The binder covers a patch of its target where a short loop runs into the start of a helix, beside strands that carry both greasy and positively charged side chains. The target is the N-terminal domain of a eukaryotic NifU-type protein, a family known as scaffolds for iron-sulfur cluster assembly. The binder is an antibody Fv, with a heavy chain (HC) and a light chain (LC). Structures and outcomes alike are computed, the outcomes being judged from the modelled interface, and nothing here is measured. Residues are numbered sequentially along each chain shown.

Target: RLYHENVIDHYENPRNVGAMDKNAKDVGTGLVGAPACGDVMKLQIQVDENGTIVDSKFKTFGCGSAIASSSVATEWLKGKSVEDCLKIKNTDIASHLKLPPVKLHCSMLAEDAIKAAISDYKRKQ

Starting design, HC then LC: VH: EVQLEESGPELVKPGASVKISCKASGYTYYSYLINWLRQKPGQGLEWIGWVNPWLDHDNEKFKDKATLTADTSSSIVYMHLSSLTSDDNAVYFCTRTTKDFGFLYWGEGTLLTVSS VL: DILMTQTPLSLPVSLGDQASISCRSSQSLLESHGRTRREWYLQKPGQSPTLLIYKESNRKSGVPDRFSGSGSGTDFTLKISRVEAEDLGVYYCFQWVRLTVTFGAGTKLEVK

In silico complex, binder last:
């Protein structure tokens, strides 16, 4: 199977791999996945006092499409408000990466991770 | 061949802590999840959580009882149990998740006895 | 929370009988992406559990064809067409949905 060059780029050069302190009040953590099909995605956001994402990190256990989706998501979150991040859809990620139909669940996990991270952040406020 | 070697039986006093280990041979550590389960005498299986070097997730019931960690350099996974009481008397299993099967490989179990 | 109800909890049989064990989830076993794992395990006394059925109906290599699994909606079932002495023990149903593992309470299959 040939991946689009955007998948290969984000897989081989993933942006924002790392972790944040999940207990910090300004950090939201989303842990999502389907271990039964081999994908687990952790995505974290750091939010400033104005509600703006100033940093985002991920650690993803899964296939290249899952890693690429996480990488893209973390790049797109930076500089957006928490509210604007909820407008990011899996279809946007999938279109950017040109994901084949059998890999669309990877972009869906990324959207779910964003929502979970925001929910966790809001719960701490 | 994948083998999961658990640490031996533990006899401890109430209020103590214990660290149970699971050494996994023959696997690429970050490609798999190790689960911890317990089984009290005469009872069923309870899921405690899963861990690898990057990720962990605990059953909410055990969040204040168990801490799961992984050491990539030794391929050993640990479960730290705190504030032990007789309610923690059980056999504790480690098991490995695979992409095709939930729990194919199991440790032999670690018997924990908290004496009153 | 997802609850698993396994029935019966005790199943006394005569050798050669058919046995049937059921599990029901309080919620659909299908997650939004169709990625739910349903399995059956057998535990004999003093041993670790062993996998019998994965993905609802597939027998693990080495499991006799007298074992069969099926599922529909929130329910899934293990059947043993002719119980043999080696089949005695405690059977557990299993599900893995998203990040969470859940077991049924167990069914003790024993001789009458």

In the starting model, HC Leu33 and LC Trp96 pack on target Pro35, while HC Trp50 and Leu55 lie against target Val40. HC Leu55 also reaches target Lys42, and HC Trp54 covers target Lys59. HC His57 and LC Leu99 meet target Leu31, with LC Leu99 also touching target Val32. LC Arg35 and Arg37 approach the loop and helix around target Ala34, Ala36 and Cys37, and LC His33 rests on target Met108. Each trial below alters the parent sequence, meaning the best design so far.

Trial 1: HC His57Ala/Lys99Val

The first change shortens HC His57, a CDR-H2 residue packed on target Leu31. The second replaces HC Lys99 in CDR-H3, which only grazes target Ala36. The His57Ala/Lys99Val variant is set against the parent sequence, and its binding to the target is predicted to be inferior. The parent is kept. The model finds no reliable placement for the variant, so its contacts cannot be read. Alanine offers less surface to Leu31, which may contribute, but the two changes are not separated.

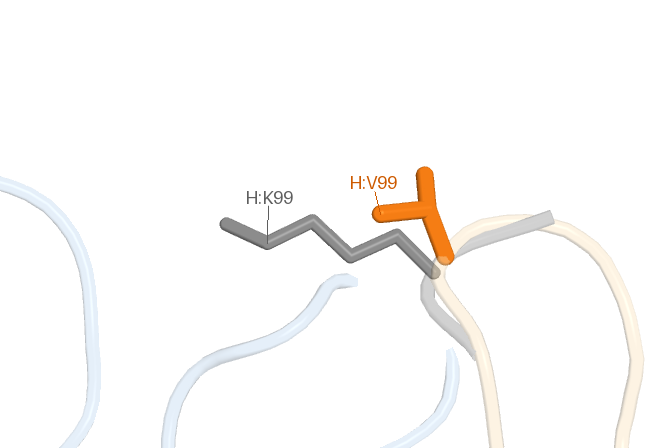
HC Lys99Val, with the old side chain in gray and the new one in orange, laid onto the earlier design's pose, where no target residue (blue in these views) is close enough to be drawn. In every panel, a dashed line is a polar contact in that particular model; a bond that most other predictions lack is treated as absent in the text.

Trial 2: HC Thr97Tyr

HC Thr97 sits in CDR-H3 and has no steady contact with the target. Once Thr97Tyr is introduced, the predicted interaction between binder and target strengthens greatly, and this variant becomes the parent sequence. Tyr97 now packs on target Ala36, and HC Lys99 packs on target Cys37. In exchange, the LC Arg37 side chain loses its hydrogen bond to the backbone of Ala36, and LC Leu99 leaves Val32. The likely reason is size: a broad aromatic ring covers surface that threonine leaves bare.

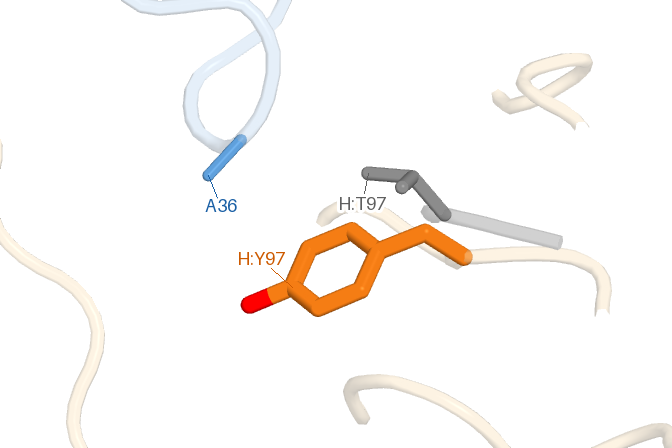
HC Thr97Tyr beside target Ala36.

Trial 3: HC Trp50Ile/LC Arg37Asn

HC Trp50, in CDR-H2, packs on target Pro35 and Val40. LC Arg37, in CDR-L1, packs on target Ala36. Both are replaced by smaller side chains. Trp50Ile/Arg37Asn probably impairs binding, and by a wide margin in the prediction, so the parent stands. The modelled complex has no dependable arrangement from which to read new contacts. Lost bulk at one or both positions is a plausible cause, though the pair cannot show which matters more.

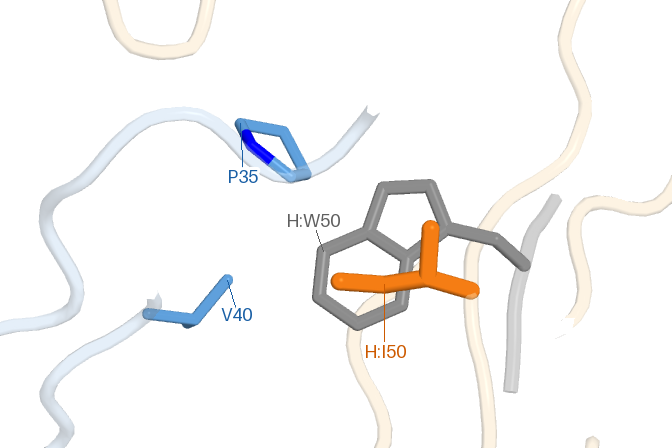
HC Trp50Ile beside target Pro35 and Val40.

Trial 4: HC Asn52Val/LC Trp96Gly

HC Asn52, in CDR-H2, makes only marginal contact with target Phe61. LC Trp96, in CDR-L3, packs on target Pro35 and Ala36. Bearing the Asn52Val/Trp96Gly substitutions, the binder is predicted to bind the target much less strongly, and the parent sequence is unchanged. No trustworthy pose emerges for the variant. Glycine has no side chain with which to replace the tryptophan's packing, which may explain much of the loss, but Asn52Val is present too.

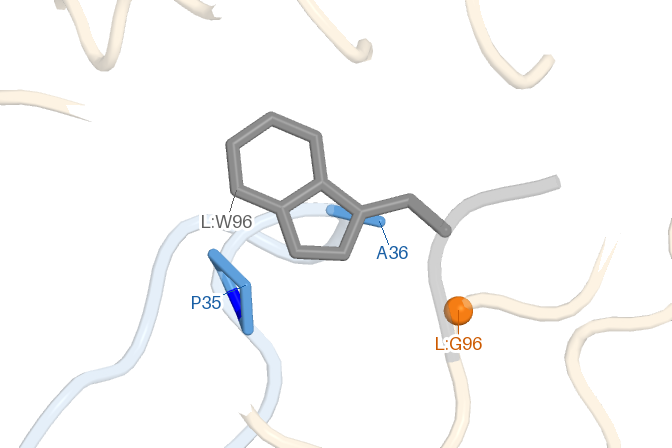
LC Trp96Gly beside target Pro35 and Ala36.

Trial 5: HC His57Tyr

This trial returns to HC His57, still packed on target Leu31, and changes it alone. The His57Tyr variant shows essentially unchanged predicted binding, and the parent sequence is retained. Tyr57 also packs on Leu31. Elsewhere, LC Leu99 regains contact with target Val32, while LC Arg35 gives up target Ala34. Tyrosine, like histidine, is an aromatic side chain with a polar group, so it probably serves the same role against the leucine.

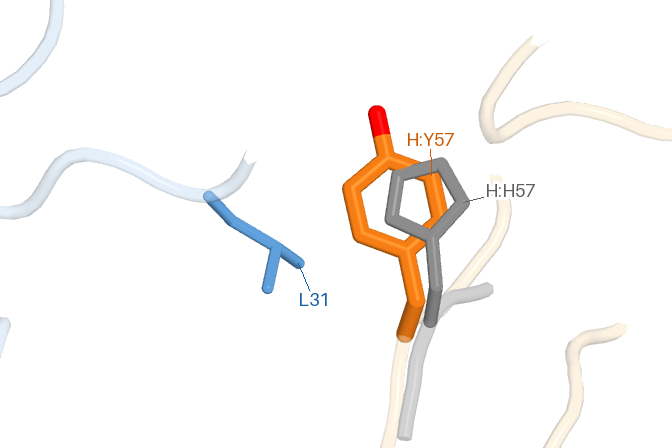
HC His57Tyr beside target Leu31.

Trial 6: HC Asn52Val/LC Trp96His

The valine at HC 52 appears again, now with histidine in place of LC Trp96. As before, Asn52 grazes target Phe61 and Trp96 packs on target Pro35 and Ala36. The Asn52Val/Trp96His variant is set against the parent sequence, and its predicted binding is far inferior. The parent carries on. The interface is again too uncertain to yield contacts. Histidine is aromatic but smaller and more polar than tryptophan, so it may not cover the same greasy surface; the shared Asn52Val still clouds the comparison.

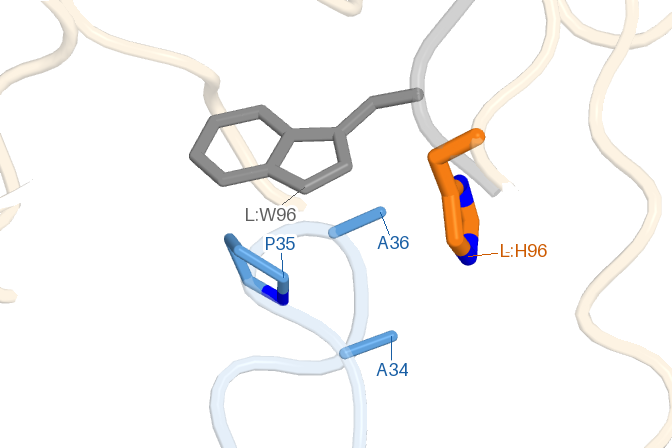
LC Trp96His beside target Ala34, Pro35 and Ala36.

Trial 7: HC Leu55Glu/His57Met

Both changes fall in CDR-H2. HC Leu55 packs on target Val40, Lys42 and Lys59, and HC His57 packs on target Leu31. Once Leu55Glu/His57Met is introduced, the predicted interaction weakens sharply, and the parent sequence remains in place. The model cannot settle on a binding arrangement. A glutamate might be expected to suit the two lysines, but it also puts a charge where leucine packs against Val40, a possible cost. The methionine's share is unknown.

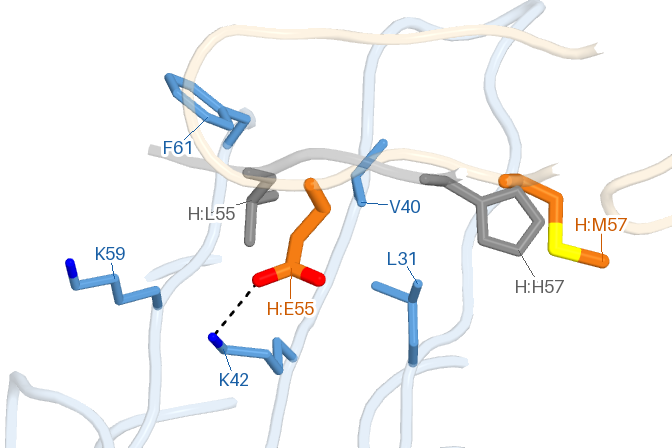
HC Leu55Glu/His57Met beside target Leu31, Val40, Lys42, Lys59 and Phe61.

Trial 8: HC Trp54Asp/LC Arg38Leu

HC Trp54, in CDR-H2, packs on target Val17 and Lys59. LC Arg38, in CDR-L1, has no steady contact with the target. Trp54Asp/Arg38Leu probably improves binding, according to the prediction, and the variant is carried forward as the new parent. Asp54 keeps contact with Lys59 and forms a salt bridge with it, while LC Leu38 still touches nothing steadily. LC Arg35 no longer packs on target Ala34. Opposite charges at Lys59 offer a likely reason, although the two changes are tested only together.

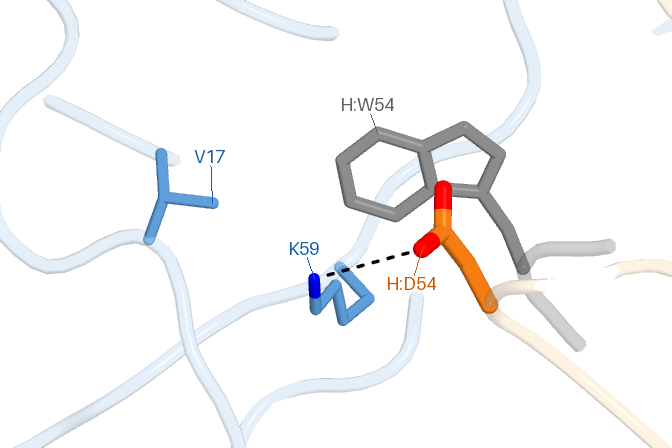
HC Trp54Asp beside target Val17 and Lys59.

Trial 9: HC Ser31Asn/His57Leu

HC Ser31, in CDR-H1, lies at the edge of contact with target Phe61, and HC His57 still packs on target Leu31. Bearing the Ser31Asn/His57Leu substitutions, the binder is predicted to bind the target far less strongly. The parent sequence is not replaced. No contacts can be assigned with confidence. Leucine is greasy enough to suit Leu31 in principle, so the contacts alone do not explain the size of the drop.

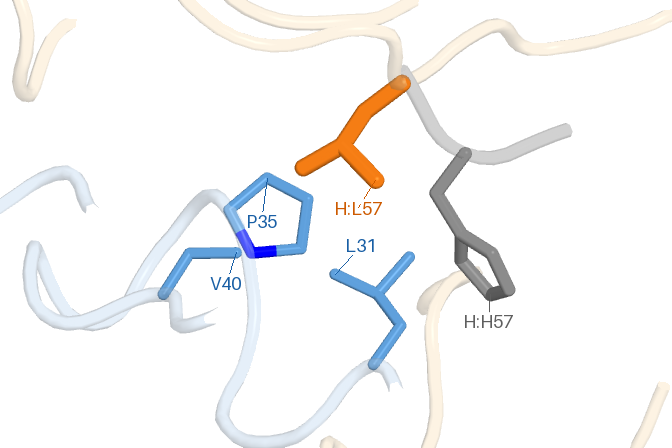
HC His57Leu beside target Leu31, Pro35 and Val40.

Trial 10: LC Leu99Asn

LC Leu99, in CDR-L3, packs on target Leu31, Val32 and Pro35. It is the only residue changed here. The Leu99Asn variant shows much poorer predicted binding, and the parent sequence is kept. The modelled chains lose any well-defined fit. Because the change stands alone, the loss belongs to it: polar asparagine is probably a poor substitute for leucine among three hydrophobic target residues.

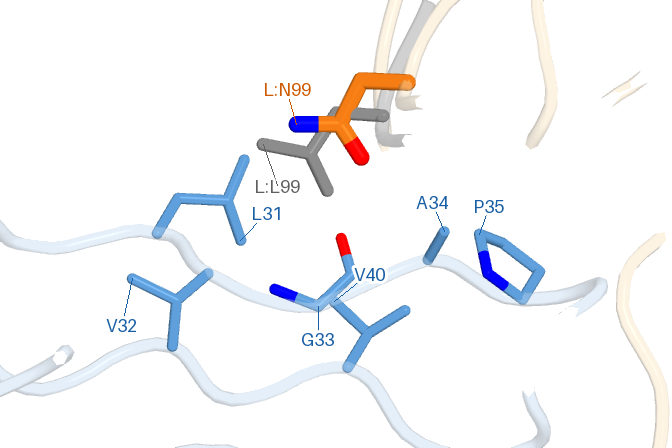
LC Leu99Asn beside target Leu31, Val32, Gly33, Ala34, Pro35 and Val40.

Trial 11: HC Asn52Tyr/Leu55Ile

HC Asn52 makes its slight contact with target Phe61, while HC Leu55 packs on target Val40, Lys42, Lys59 and Phe61. The Asn52Tyr/Leu55Ile variant is set against the parent sequence, and its predicted binding is practically indistinguishable. The parent therefore stays. Tyr52 packs firmly on Phe61. Ile55 keeps Val40, Lys59 and Phe61 but drops Lys42, to which the backbone of HC Asp54 now hydrogen-bonds. Isoleucine probably preserves most of leucine's hydrophobic role, and the gains and losses may balance.

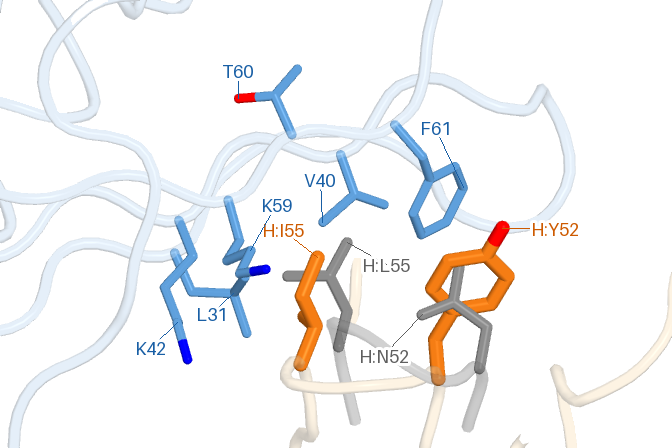
HC Asn52Tyr/Leu55Ile beside target Leu31, Val40, Lys42, Lys59, Thr60 and Phe61.

Trial 12: HC Leu33Val/Tyr97Arg

HC Leu33, in CDR-H1, packs on target Pro35 and Phe61. HC Tyr97, in CDR-H3, packs on target Ala36. Once Leu33Val/Tyr97Arg is introduced, the predicted interaction weakens greatly, leaving the parent sequence as it was. The variant's position on the target is unresolved. Valine is smaller than leucine, and arginine brings a charge in place of an aromatic ring; either could hurt this greasy surface, and the trial cannot divide the blame.

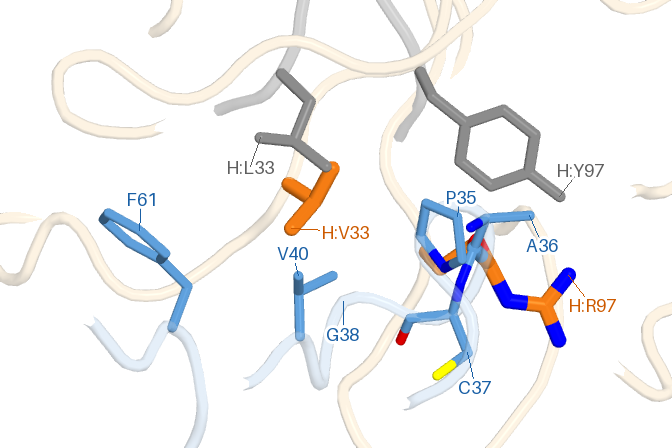
HC Leu33Val/Tyr97Arg beside target Pro35, Ala36, Cys37, Gly38, Val40 and Phe61.

Trial 13: HC Ser31Trp/His57Trp

Two tryptophans enter the heavy chain, one at Ser31, which skims target Phe61, and one at His57, which packs on target Leu31. Ser31Trp/His57Trp probably impairs binding, with a large predicted loss, and the parent sequence holds. The model offers no settled interface to inspect. Tryptophan is much bulkier than serine and larger than histidine, so crowding is possible at either site, but this remains a guess.

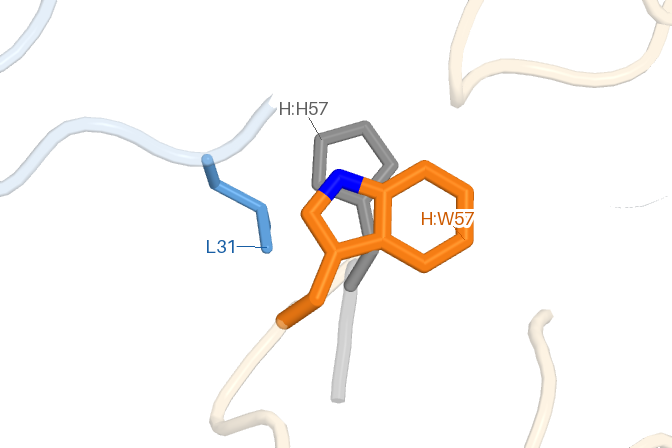
HC His57Trp beside target Leu31.

Trial 14: LC Glu31Leu

LC Glu31, in CDR-L1, packs on target Cys37 and is changed alone. Bearing the Glu31Leu substitution, the binder is predicted to bind the target with about the same strength, so the parent sequence continues. LC Leu31 makes only a faint contact with Cys37. The LC Arg37 side chain regains its hydrogen bond to the backbone of target Ala36, but HC Trp50 leaves Pro35 and LC Trp96 leaves Ala36. The negative charge of Glu31 is apparently not essential.

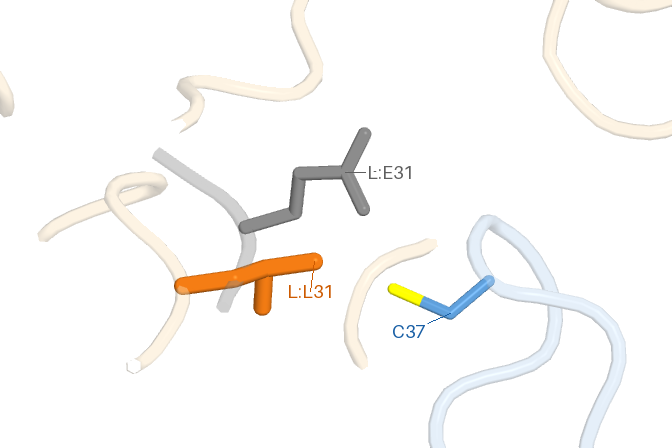
LC Glu31Leu beside target Cys37.

Trial 15: HC Ser31Gly/Leu33Arg

Both changes lie in CDR-H1. HC Ser31 barely reaches target Phe61, whereas HC Leu33 packs on target Pro35 and Phe61. The Ser31Gly/Leu33Arg variant shows far poorer predicted binding, and the parent sequence is retained. Its contacts cannot be determined from the model. Putting a charged arginine where leucine meets proline and phenylalanine is a plausible cause, though the glycine is not tested separately.

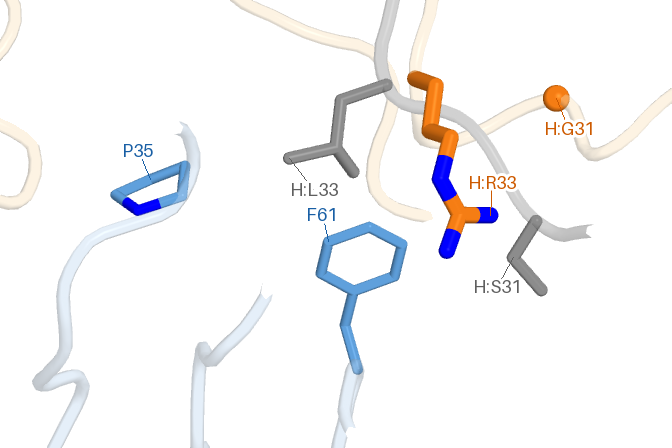
HC Ser31Gly/Leu33Arg beside target Pro35 and Phe61, laid onto the earlier design's pose.

Trial 16: LC Ser32Tyr/Arg98Gly

LC Ser32, in CDR-L1, has no steady contact with the target. LC Arg98, in CDR-L3, lies at the fringe of target Gly33 and Pro35. The Ser32Tyr/Arg98Gly variant is set against the parent sequence, and its predicted binding is superior; it becomes the new parent. Tyr32 packs on target His105, while Gly98 keeps only fringe contacts, now including Ala34. The added aromatic surface at His105 may help, but the contribution of Arg98Gly is not isolated.

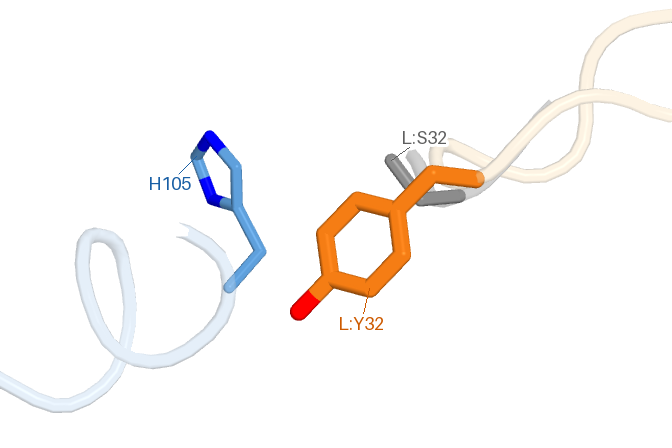
LC Ser32Tyr beside target His105.

Trial 17: HC Asn52Val/LC Glu31His

HC Asn52 has its usual slight contact with target Phe61, and LC Glu31 packs on target Cys37. Once Asn52Val/Glu31His is introduced, the predicted interaction weakens, and the parent sequence is kept. Val52 does pack on Phe61, and LC His31 still packs on Cys37. HC Leu55 gains target Thr60, but HC Leu33 loses Phe61, HC Lys99 loses Cys37 and LC Tyr32 loses His105. The losses elsewhere may outweigh the local gain.

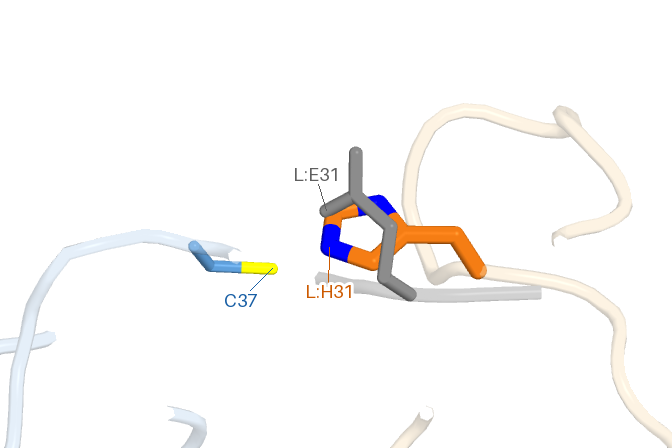
LC Glu31His beside target Cys37.

The best design overall is the variant from trial 16, predicted to bind far better than the starting design, with moderate confidence in its interface. It carries HC Trp54Asp and Thr97Tyr together with LC Ser32Tyr, Arg38Leu and Arg98Gly.

Final design, HC then LC: VH: EVQLEESGPELVKPGASVKISCKASGYTYYSYLINWLRQKPGQGLEWIGWVNPDLDHDNEKFKDKATLTADTSSSIVYMHLSSLTSDDNAVYFCTRYTKDFGFLYWGEGTLLTVSS VL: DILMTQTPLSLPVSLGDQASISCRSSQSLLEYHGRTRLEWYLQKPGQSPTLLIYKESNRKSGVPDRFSGSGSGTDFTLKISRVEAEDLGVYYCFQWVGLTVTFGAGTKLEVK

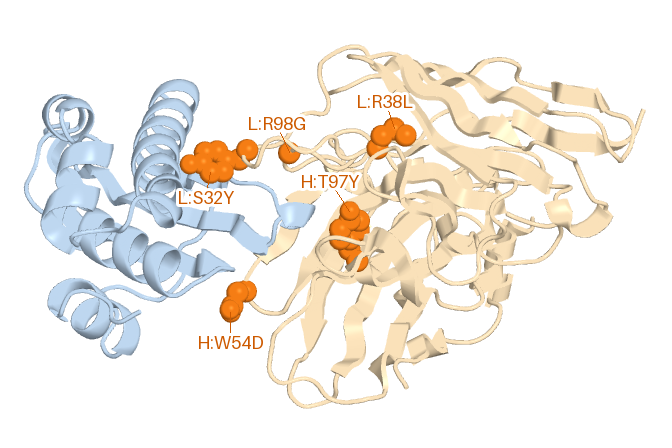
The whole final complex, with the target in pale blue, the binder in pale orange, and the side chains that differ from the start shown as orange spheres.

What this target wants from a binder

The predictions favor a greasy, well-filled center. The clearest evidence comes from changes made alone: a large aromatic at HC 97 to cover target Ala36, and a hydrophobic leucine rather than polar asparagine at LC 99, against Leu31, Val32 and Pro35. HC Leu33, HC Trp50 and LC Trp96 surround the same Pro35 region and appear worth keeping, but their replacements were always tested with a second change.

At HC 55, a hydrophobic side chain looks preferable to glutamate despite the nearby lysines; isoleucine is tolerated alongside Asn52Tyr. The better place for a negative charge appears to be HC 54, where aspartate pairs with target Lys59. At HC 57, histidine and tyrosine perform alike, while alanine, methionine, leucine and tryptophan all appear in weaker pairs. An aromatic at LC 32 to meet His105 is promising but not isolated.

LC 31 tolerates leucine, so its charge seems dispensable. Caution suits HC 31 and valine at HC 52, since every variant containing a change at the first or that valine is predicted to be worse, always with a partner change. Above all, the predictions advise against trimming the large side chains around Pro35 or placing polar or charged groups in its greasy surroundings.